# Mutating a minibinder against a Gfo/Idh/MocA family oxidoreductase

The target is a Gfo/Idh/MocA family oxidoreductase from Bacillota, possibly a single domain of it: MKLGIIGAGMIVHDFLTFASEIPNLDLQAICATIAEKEVIEHLADSNNINKTYTDFKEFLLDEDVDTVYVAVPNHLHFQFSKDSLNAGKHVICEKPFTSNLREAKELFELAESKHLFYQMSKK

The starting design is a minibinder of 88 residues: RERERERERQMFRDMFRLIFYFMKRKNERHGLFKSLDGIEYKDFESFMNETEGLSNEEFIEAFLDFLGISLDDFLDFLGNNFVIEPPF

Here is the predicted structure of the unmutated complex.
């Protein structure tokens, strides 16, 4: 799995404390705002992340990233997840407490249309 | 075509590996699943190696059995902690 991270907050710092223990997980890129540039450069150096981006569109064009971890504030989860799916990336996003059902349904329909993430429930 | 199906199967396994590490981390912080308390990362990686030949359907059944949790509890965890494709 070639993972790209969106965000530079505490959720990302926590994830990086155990990410190196995960086999077959390659930390290819981290993307955040221009104001967070120094933070993500430090995180990348400390955690052997190959690339840093401050432009989300450039981040999504990176062919070495196949999966995106969306770790941004709650109100941005939907848009970043949607744009990542449209760019042909698998998406993992920690669910905010107040997820919108309509937005979740739209992301599900998009993921199905792109064959990027399958619901595995069997009955 | 077979290479594409094998790549998809490996991605599916890698997604579940990542999910397990998140589950184990959250369980250490919040005590969500008693059955996970005795499962170490090395035990899980041995399970992953032993199940490499399984289909996605067979793998899910083995995964839940290994964790000692029900499908409903697993789906509740995913729905409460991740944005994932809703069931049918």
């Amino acid at each position: 799995m070639k993972l790209g991270i969106i965000g530079a907050g505490m959720i990302v710092h926590d994830f990086l404390t155990f990410a190196s223990e995960i086999p077959n997980l390659d930390l290819q890129a981290i993307c955040a705002t221009i104001a967070e540039k120094e933070v993500i450069e430090h995180l990348a150096d400390s955690n052997n992340i190959n690339k840093t981006y401050t432009d989300f569109k450039e981040f999504l064009l990176d062919e070495d990233v196949d999966t995106v971890y969306v770790a941004v504030p709650n109100h941005l989860h939907f848009q970043f997840s949607k744009d990542s799916l449209n760019a042909g990336k698998h998406v993992i996003c920690e669910k905010p407490f107040t997820s919108n059902l309509r937005e979740a349904k739209e992301l599900f329909e998009l993921a199905e249309s792109k064959h990027l993430f399958y619901q595995m429930s069997k009955k | 075509r077979e290479r594409e199906r094998e790549r998809e199967r490996q991605m599916f396994r890698d997604m579940f590996r990542l999910i397990f590490y998140f589950m184990k981390r959250k369980n250490e912080r919040h005590g969500l699943f008693k059955s996970l308390d005795g499962i170490e990362y090395k035990d899980f990686e041995s399970f992953m190696n032993e199940t490499e030949g399984l289909s996605n359907e067979e793998f899910i059944e083995a995964f839940l059995d290994f964790l000692g949790i029900s499908l409903d509890d697993f789906l509740d965890f995913l729905g409460n902690n991740f944005v994932i494709e809703p069931p049918f």

The site on the target includes a helical stretch bearing Asp14, Phe15 and Phe18, the loop from Ile22 to Asn24, and a strand running from His90 to Glu94. Around them lie Met1, Tyr69, Leu85, Lys95 and Ala111, so the surface mixes hydrophobic and charged groups.

None of these binders has been made or assayed, and every structure and outcome is a prediction. Each variant is compared with the parent sequence, meaning the best design so far. The first parent is the starting design, which cannot be placed on the target with confidence.

## Pro87→Ser

Problem: What happens when serine replaces a rigid proline in the binder's C-terminal loop?

Solution: The variant ranks about the same. Serine offers flexibility and a hydroxyl group, but the binding mode remains unresolved, and the parent sequence stays.

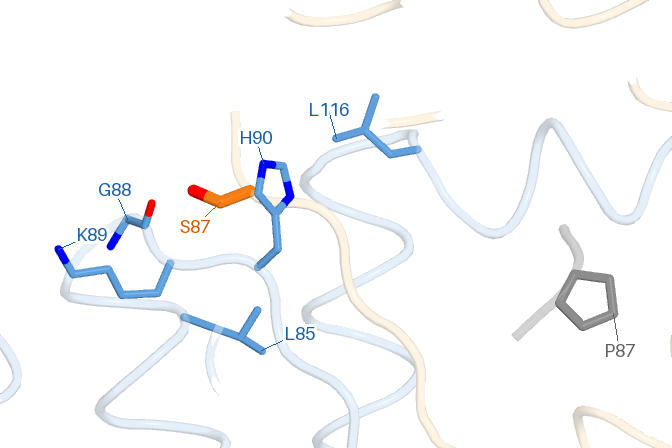
Pro87→Ser, with the old binder overlaid on the new pose, the old side chain gray, the new one orange, and target residues including Lys89 and His90 blue. The close-ups each come from a single predicted structure, whose polar contacts are dashed; the description keeps to bonds found in a majority of the models.

## Leu18→Ser/Phe82→Lys

Problem: How does the binder respond when hydrophobic residues in its first helix and its strand turn polar?

Solution: It underperforms in silico, and both mutations are dropped. Removing hydrophobic surface could harm either folding or docking, but there is no reliable pose to tell us which.

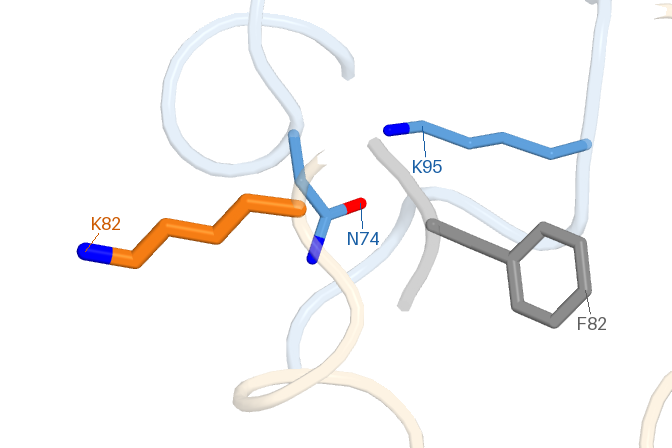
Phe82→Lys near target Asn74 and Lys95, with the old binder overlaid on the new pose.

## Phe12→Glu/Leu18→Arg/Asn80→Phe/Phe82→Leu

Problem: Suppose the first helix takes two charges, the fourth helix an aromatic ring, and the strand a smaller hydrophobic residue. What follows?

Solution: A predicted loss follows, so the parent sequence stands. Placement is still uncertain, and the blame cannot be assigned to any one mutation.

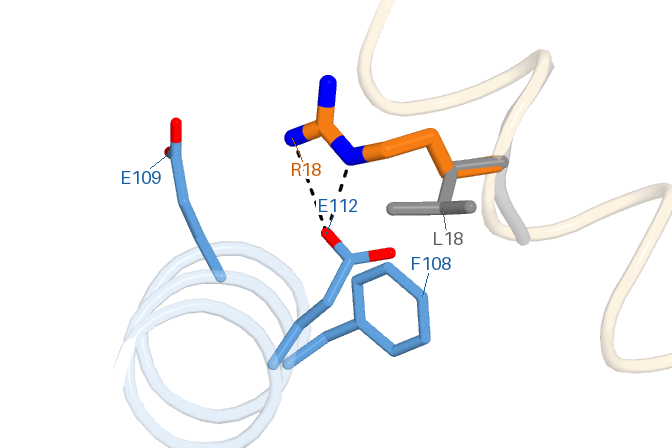
Leu18→Arg near target Phe108, Glu109 and Glu112, with the old binder overlaid on the new pose.

## Arg25→His/Glu85→Tyr

Problem: What if charged residues in the first helix and the strand both give way to rings?

Solution: This variant is predicted to bind better and becomes the parent sequence. A credible pose now emerges. Binder His25 hydrogen-bonds to target Asp14 and rests against Phe18. Binder Tyr85 pairs its backbone with target Val91 and settles among Leu85, Val91, Leu107, Phe108 and Ala111. That hydrophobic patch plausibly suits a ring better than a carboxylate, although the two mutations are not tested separately.

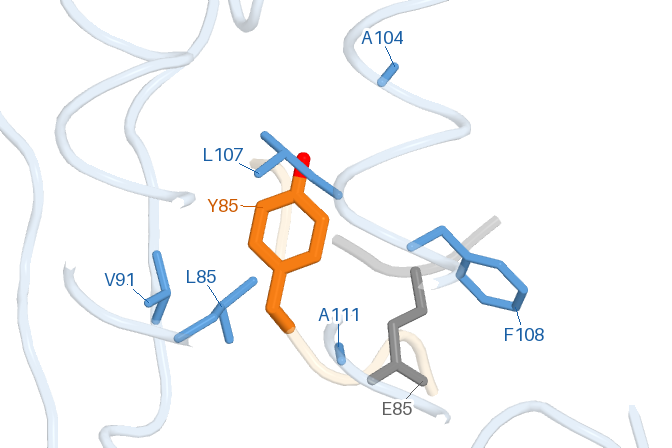
Glu85→Tyr among target Leu85, Val91, Leu107, Phe108 and Ala111, with the old binder overlaid on the new pose.

## Val83→Ile/Pro86→Tyr

Problem: What does extra bulk do in the strand and the loop after it?

Solution: The ranking hardly moves, and neither mutation is kept. Like valine, Ile83 bonds through its backbone to target Cys93 and touches Phe97. Tyr86 gives up proline's contacts with target Leu116, Phe117 and Tyr118, and binder Pro87 and Phe88 lose packing too. Those tail contacts appear to be dispensable.

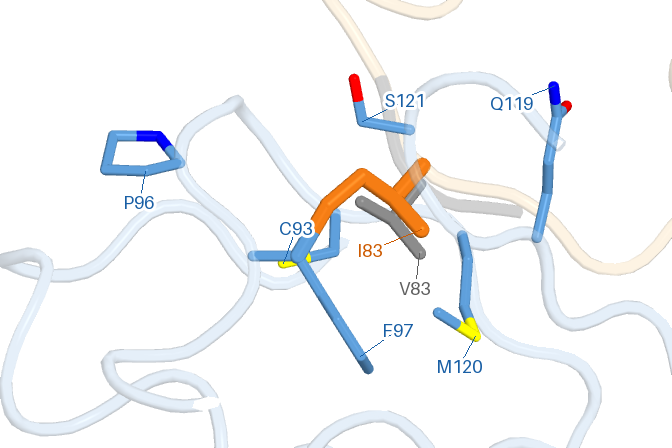
Val83→Ile beside target Cys93, Phe97 and Met120.

## Phe22→Met/Val83→Thr/Pro86→Leu

Problem: Now put methionine in the first helix, threonine in the strand and leucine in the terminal loop. Where does the variant rank?

Solution: It ranks better, and all three mutations are carried forward. Met22 fits against target Phe15, Phe18 and Tyr69, as phenylalanine does in the parent. Thr83 keeps the backbone bond to target Cys93 but trades Phe97 for Met120, while Leu86 only grazes the target.

The pose also shifts, bringing binder Pro87 against target His90. Binder Asp14 and Tyr21 lose hydrogen bonds to the target backbone, and Tyr85 leaves target Phe108. With so much moving, no single contact explains the gain.

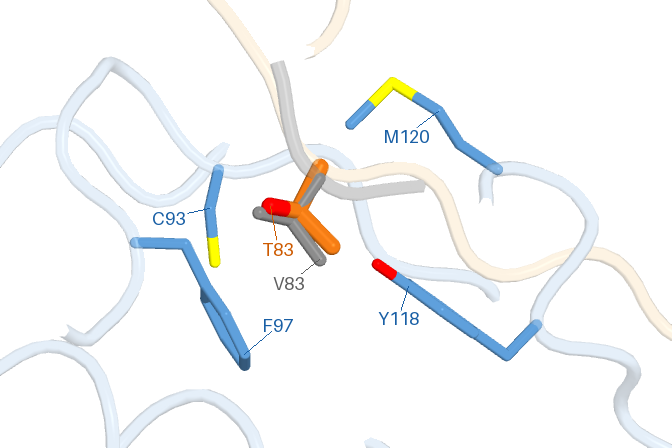
Val83→Thr beside target Cys93, Phe97, Tyr118 and Met120.

## Pro87→Asn

Problem: What does an amide side chain do in place of the terminal loop's remaining proline?

Solution: It is predicted to stabilize the complex and joins the parent sequence. Proline merely leans on target His90. Asn87 hydrogen-bonds to the backbone of target Leu85 and Lys89, bonds to His90 through its own backbone, and nestles against Gly88, Lys114 and Leu116. An amide can both donate and accept hydrogen bonds, which probably suits this exposed stretch of backbone. Elsewhere, binder Met11 reaches target Met1.

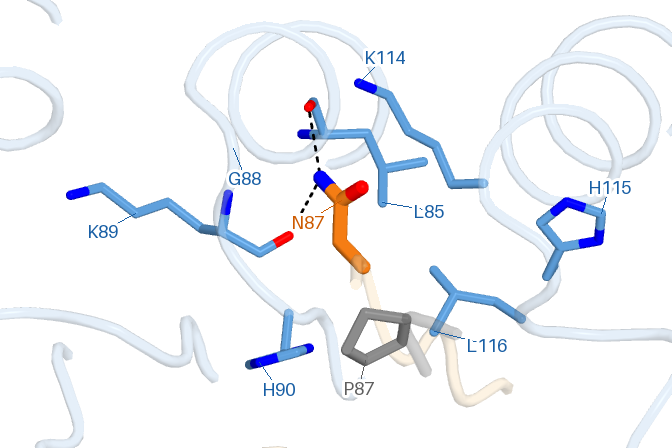
Pro87→Asn among target Leu85, Gly88, Lys89, His90 and Leu116.

## His25→Met

Problem: How does a flexible, nonpolar side chain compare with histidine in the first helix?

Solution: Methionine is predicted to bind worse, so histidine stays. Met25 still touches target Phe18 but loses both the packing and the hydrogen bond with Asp14. The position seems to need a polar partner for that carboxylate.

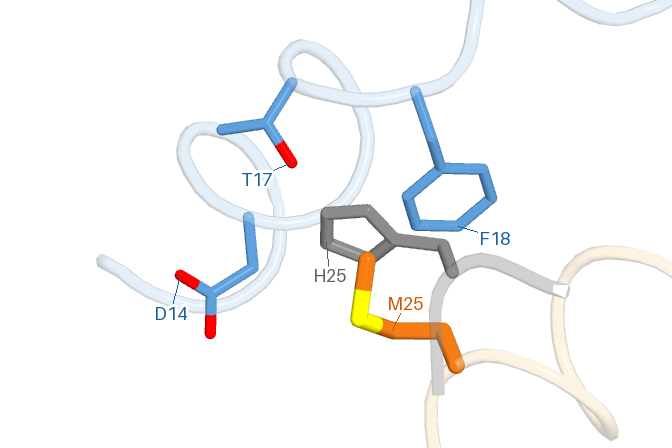
His25→Met beside target Asp14, Thr17 and Phe18.

## Asp14→Glu/Arg29→Lys/Ile60→Val/Gly79→Asp

Problem: Three conservative mutations in the first and third helices accompany a new acid in the fourth. What is their net effect?

Solution: Together they give a predicted gain, and all four are retained. Binder Glu14 stays against target Met1, but its hydrogen bond moves from that residue's backbone to Asn24. Lys29 preserves arginine's salt bridge to target Asp14, and Val60 has no lasting contact. Asp79 brushes target Lys95, perhaps adding some charge attraction. The individual contributions cannot be separated.

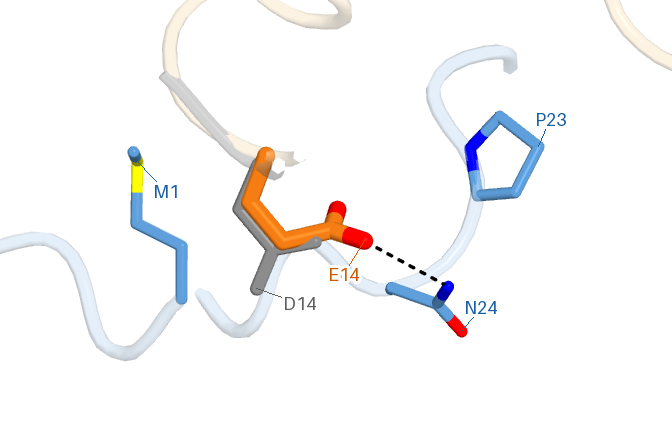
Binder Asp14→Glu beside target Met1, Pro23 and Asn24.

## Glu14→Ser/Tyr21→Lys/Met22→Ile/Asn87→Tyr

Problem: What if three positions in the first helix change along with the loop asparagine?

Solution: The variant ranks far worse, loses its defined pose and is discarded. In the parent, Glu14 contacts target Met1 and Asn24, Tyr21 covers Phe18 and Glu21 through Pro23, and Met22 sits among Phe15, Phe18, Tyr69 and Ile92. Tyrosine also removes the amide with which Asn87 holds the target backbone. Disturbing both regions at once may explain the size of the loss.

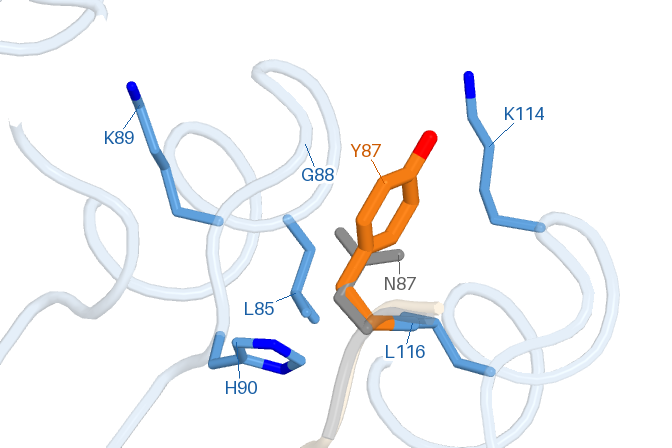
Asn87→Tyr near target Leu85, Gly88, Lys89 and His90.

## Phe82→Asp

Problem: What comes of exchanging the strand's phenylalanine for a small acid?

Solution: The exchange is predicted to destabilize the complex and is rejected. Phe82 lies against target Ile92 and Glu94, whereas aspartate only skims that area. Lost hydrophobic cover and repulsion from Glu94 are both likely costs. Other contacts rearrange, but new packing by binder Leu71, Phe74 and Leu78 does not compensate.

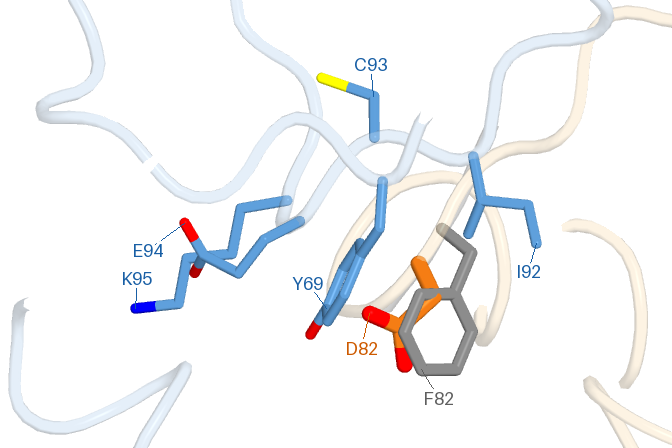
Phe82→Asp near target Tyr69, Ile92, Glu94 and Lys95.

## Asn80→Leu

Problem: Does it matter if this polar residue in the fourth helix becomes hydrophobic?

Solution: Predicted binding is essentially unchanged, and the parent sequence is kept. Either side chain scarcely reaches target Lys95, so leucine probably has little to bury itself against. Binder Leu71 and Tyr85 pick up target Met120 and Phe108, respectively, without evident benefit.

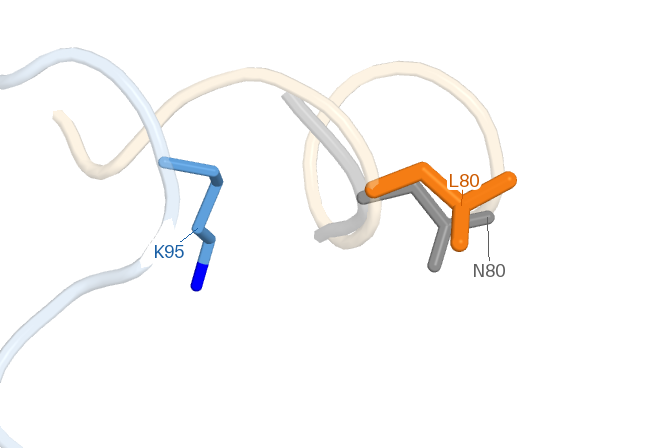
Asn80→Leu near target Lys95.

## Phe12→Asn

Problem: And what about the opposite kind of change, from hydrophobic to polar, early in the first helix?

Solution: This too is neutral in silico and is not adopted. Phenylalanine's packing against target Met120 gives way to glancing contact with Leu116 and Phe117. Binder Met11 also leaves target Met1, and Glu14 loses its bond to Asn24, suggesting that none of these contacts is critical.

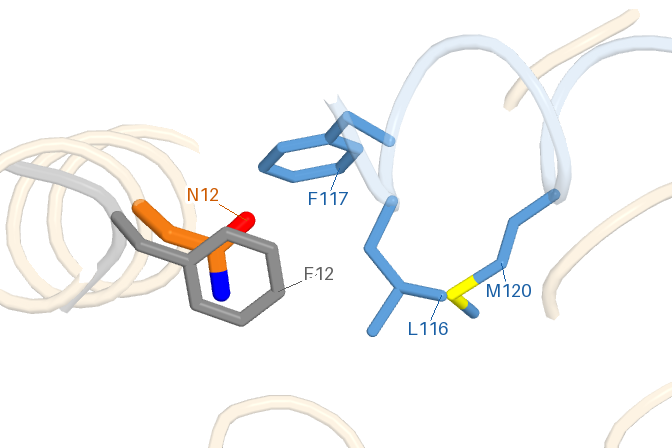
Phe12→Asn near target Leu116, Phe117 and Met120.

## Leu71→Trp

Problem: How does the design fare with a large indole ring in the fourth helix?

Solution: It ranks level with the parent sequence, which stays. Leucine only brushes target Lys123, while tryptophan lies against Met120 and Ser121, and binder Leu78 reaches Phe117. However, binder Phe16 loses target Met120 and Glu14 loses its bond to Asn24, so the changes may cancel.

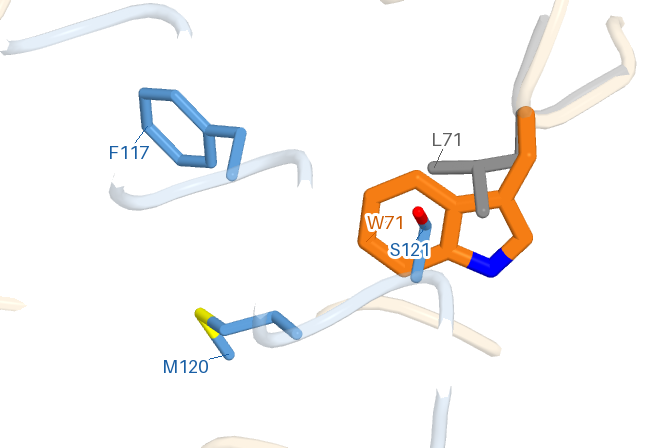
Leu71→Trp near target Phe117, Met120 and Ser121, with the old binder overlaid on the new pose.

## Asn81→Asp

Problem: At the end of the fourth helix, an amide becomes an acid of nearly the same shape. What would you expect?

Solution: The variant underperforms in silico, so asparagine remains. The backbone bond to target Lys95 survives, and only the contact between binder Met11 and target Met1 disappears. These contacts do not readily explain the loss, though a negative charge may be unwelcome in the vicinity of target Glu94.

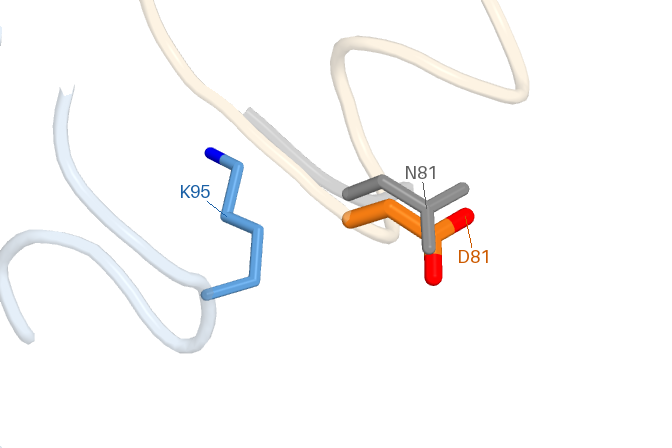
Asn81→Asp beside target Lys95.

## Lys26→Arg

Problem: What happens when one positive residue replaces another in the first helix?

Solution: Arginine outperforms lysine in silico and enters the parent sequence. Lys26 hardly reaches target Glu94, whereas Arg26 forms a salt bridge with it. Its longer reach and broad guanidinium group probably fit the carboxylate better. The gain comes even though binder Tyr85 loses contact with target Phe97.

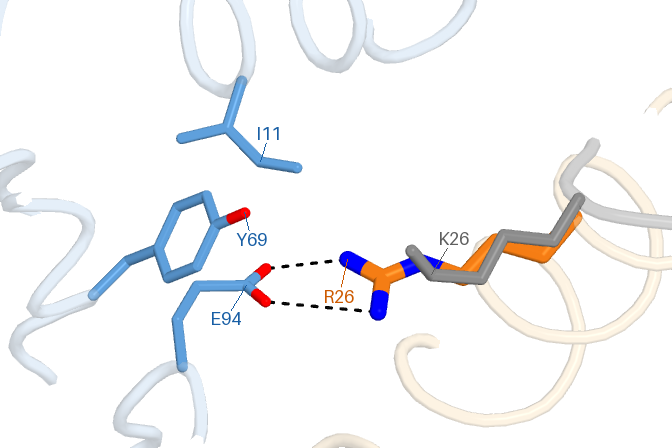
Lys26→Arg near target Ile11, Tyr69 and Glu94.

## Leu64→Phe

Problem: What is the effect of a bulkier hydrophobic residue in the third helix?

Solution: The result is a predicted loss, and leucine stays. Neither residue makes lasting contact with the target, and binder Tyr85 even regains target Phe97, so the interface offers no explanation. The ring may disturb the binder's own packing.

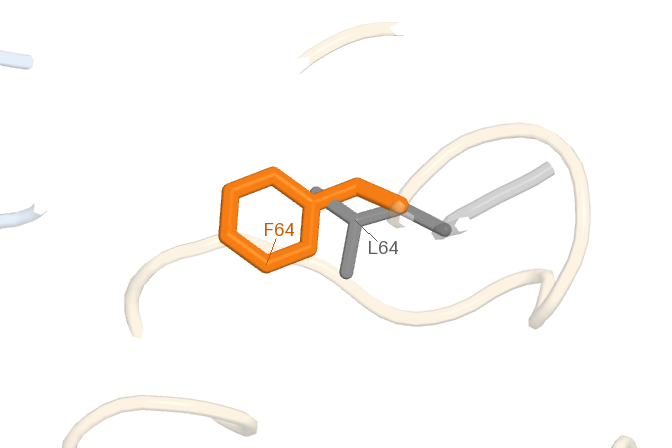
Leu64→Phe, with no target residue close enough to draw.

## What the target wants from a binder

The best design overall is the variant that introduces Lys26→Arg. It ranks far better than the start and has a confidently predicted interface. In total it carries Asp14→Glu/Phe22→Met/Arg25→His/Lys26→Arg/Arg29→Lys/Ile60→Val/Gly79→Asp/Val83→Thr/Glu85→Tyr/Pro86→Leu/Pro87→Asn.

Its sequence is: RERERERERQMFREMFRLIFYMMKHRNEKHGLFKSLDGIEYKDFESFMNETEGLSNEEFVEAFLDFLGISLDDFLDFLDNNFTIYLNF

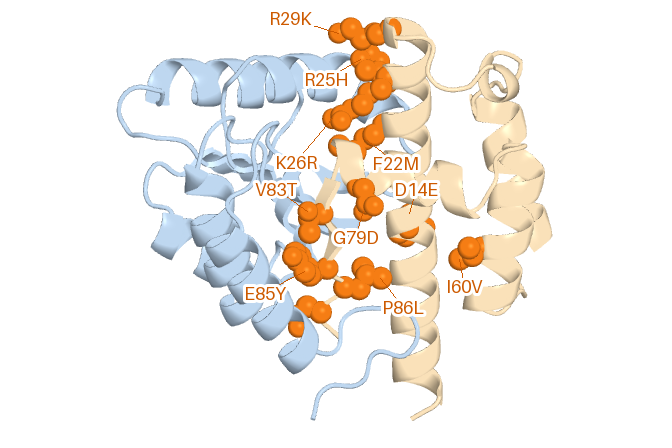
The final complex, with the target pale blue, the binder pale orange, and side chains that differ from the start as orange spheres.

The predictions favor a binder that grips with both a helix and a strand. On the helix, hydrophobic or aromatic residues at 18, 21 and 22 cover the patch around target Phe15, Phe18 and Ile92. Polar partners follow: histidine at 25 and a positive residue at 29 for target Asp14, and arginine at 26 for target Glu94.

In and beside the strand, binder positions 81, 83 and 85 pair their backbones with target Lys95, Cys93 and Val91. The favored side chains here are phenylalanine at 82 and isoleucine at 84 over target Ile92, and tyrosine at 85 against target Leu85 and Ala111. Asparagine at 87 then fastens the tail to the target backbone.

The predictions argue against acids at binder positions 81 and 82, losing the hydrogen bond at 25, phenylalanine at 64, and replacing several helix and tail contacts at once. Extra hydrophobic surface at 71 or 80 brings no predicted gain.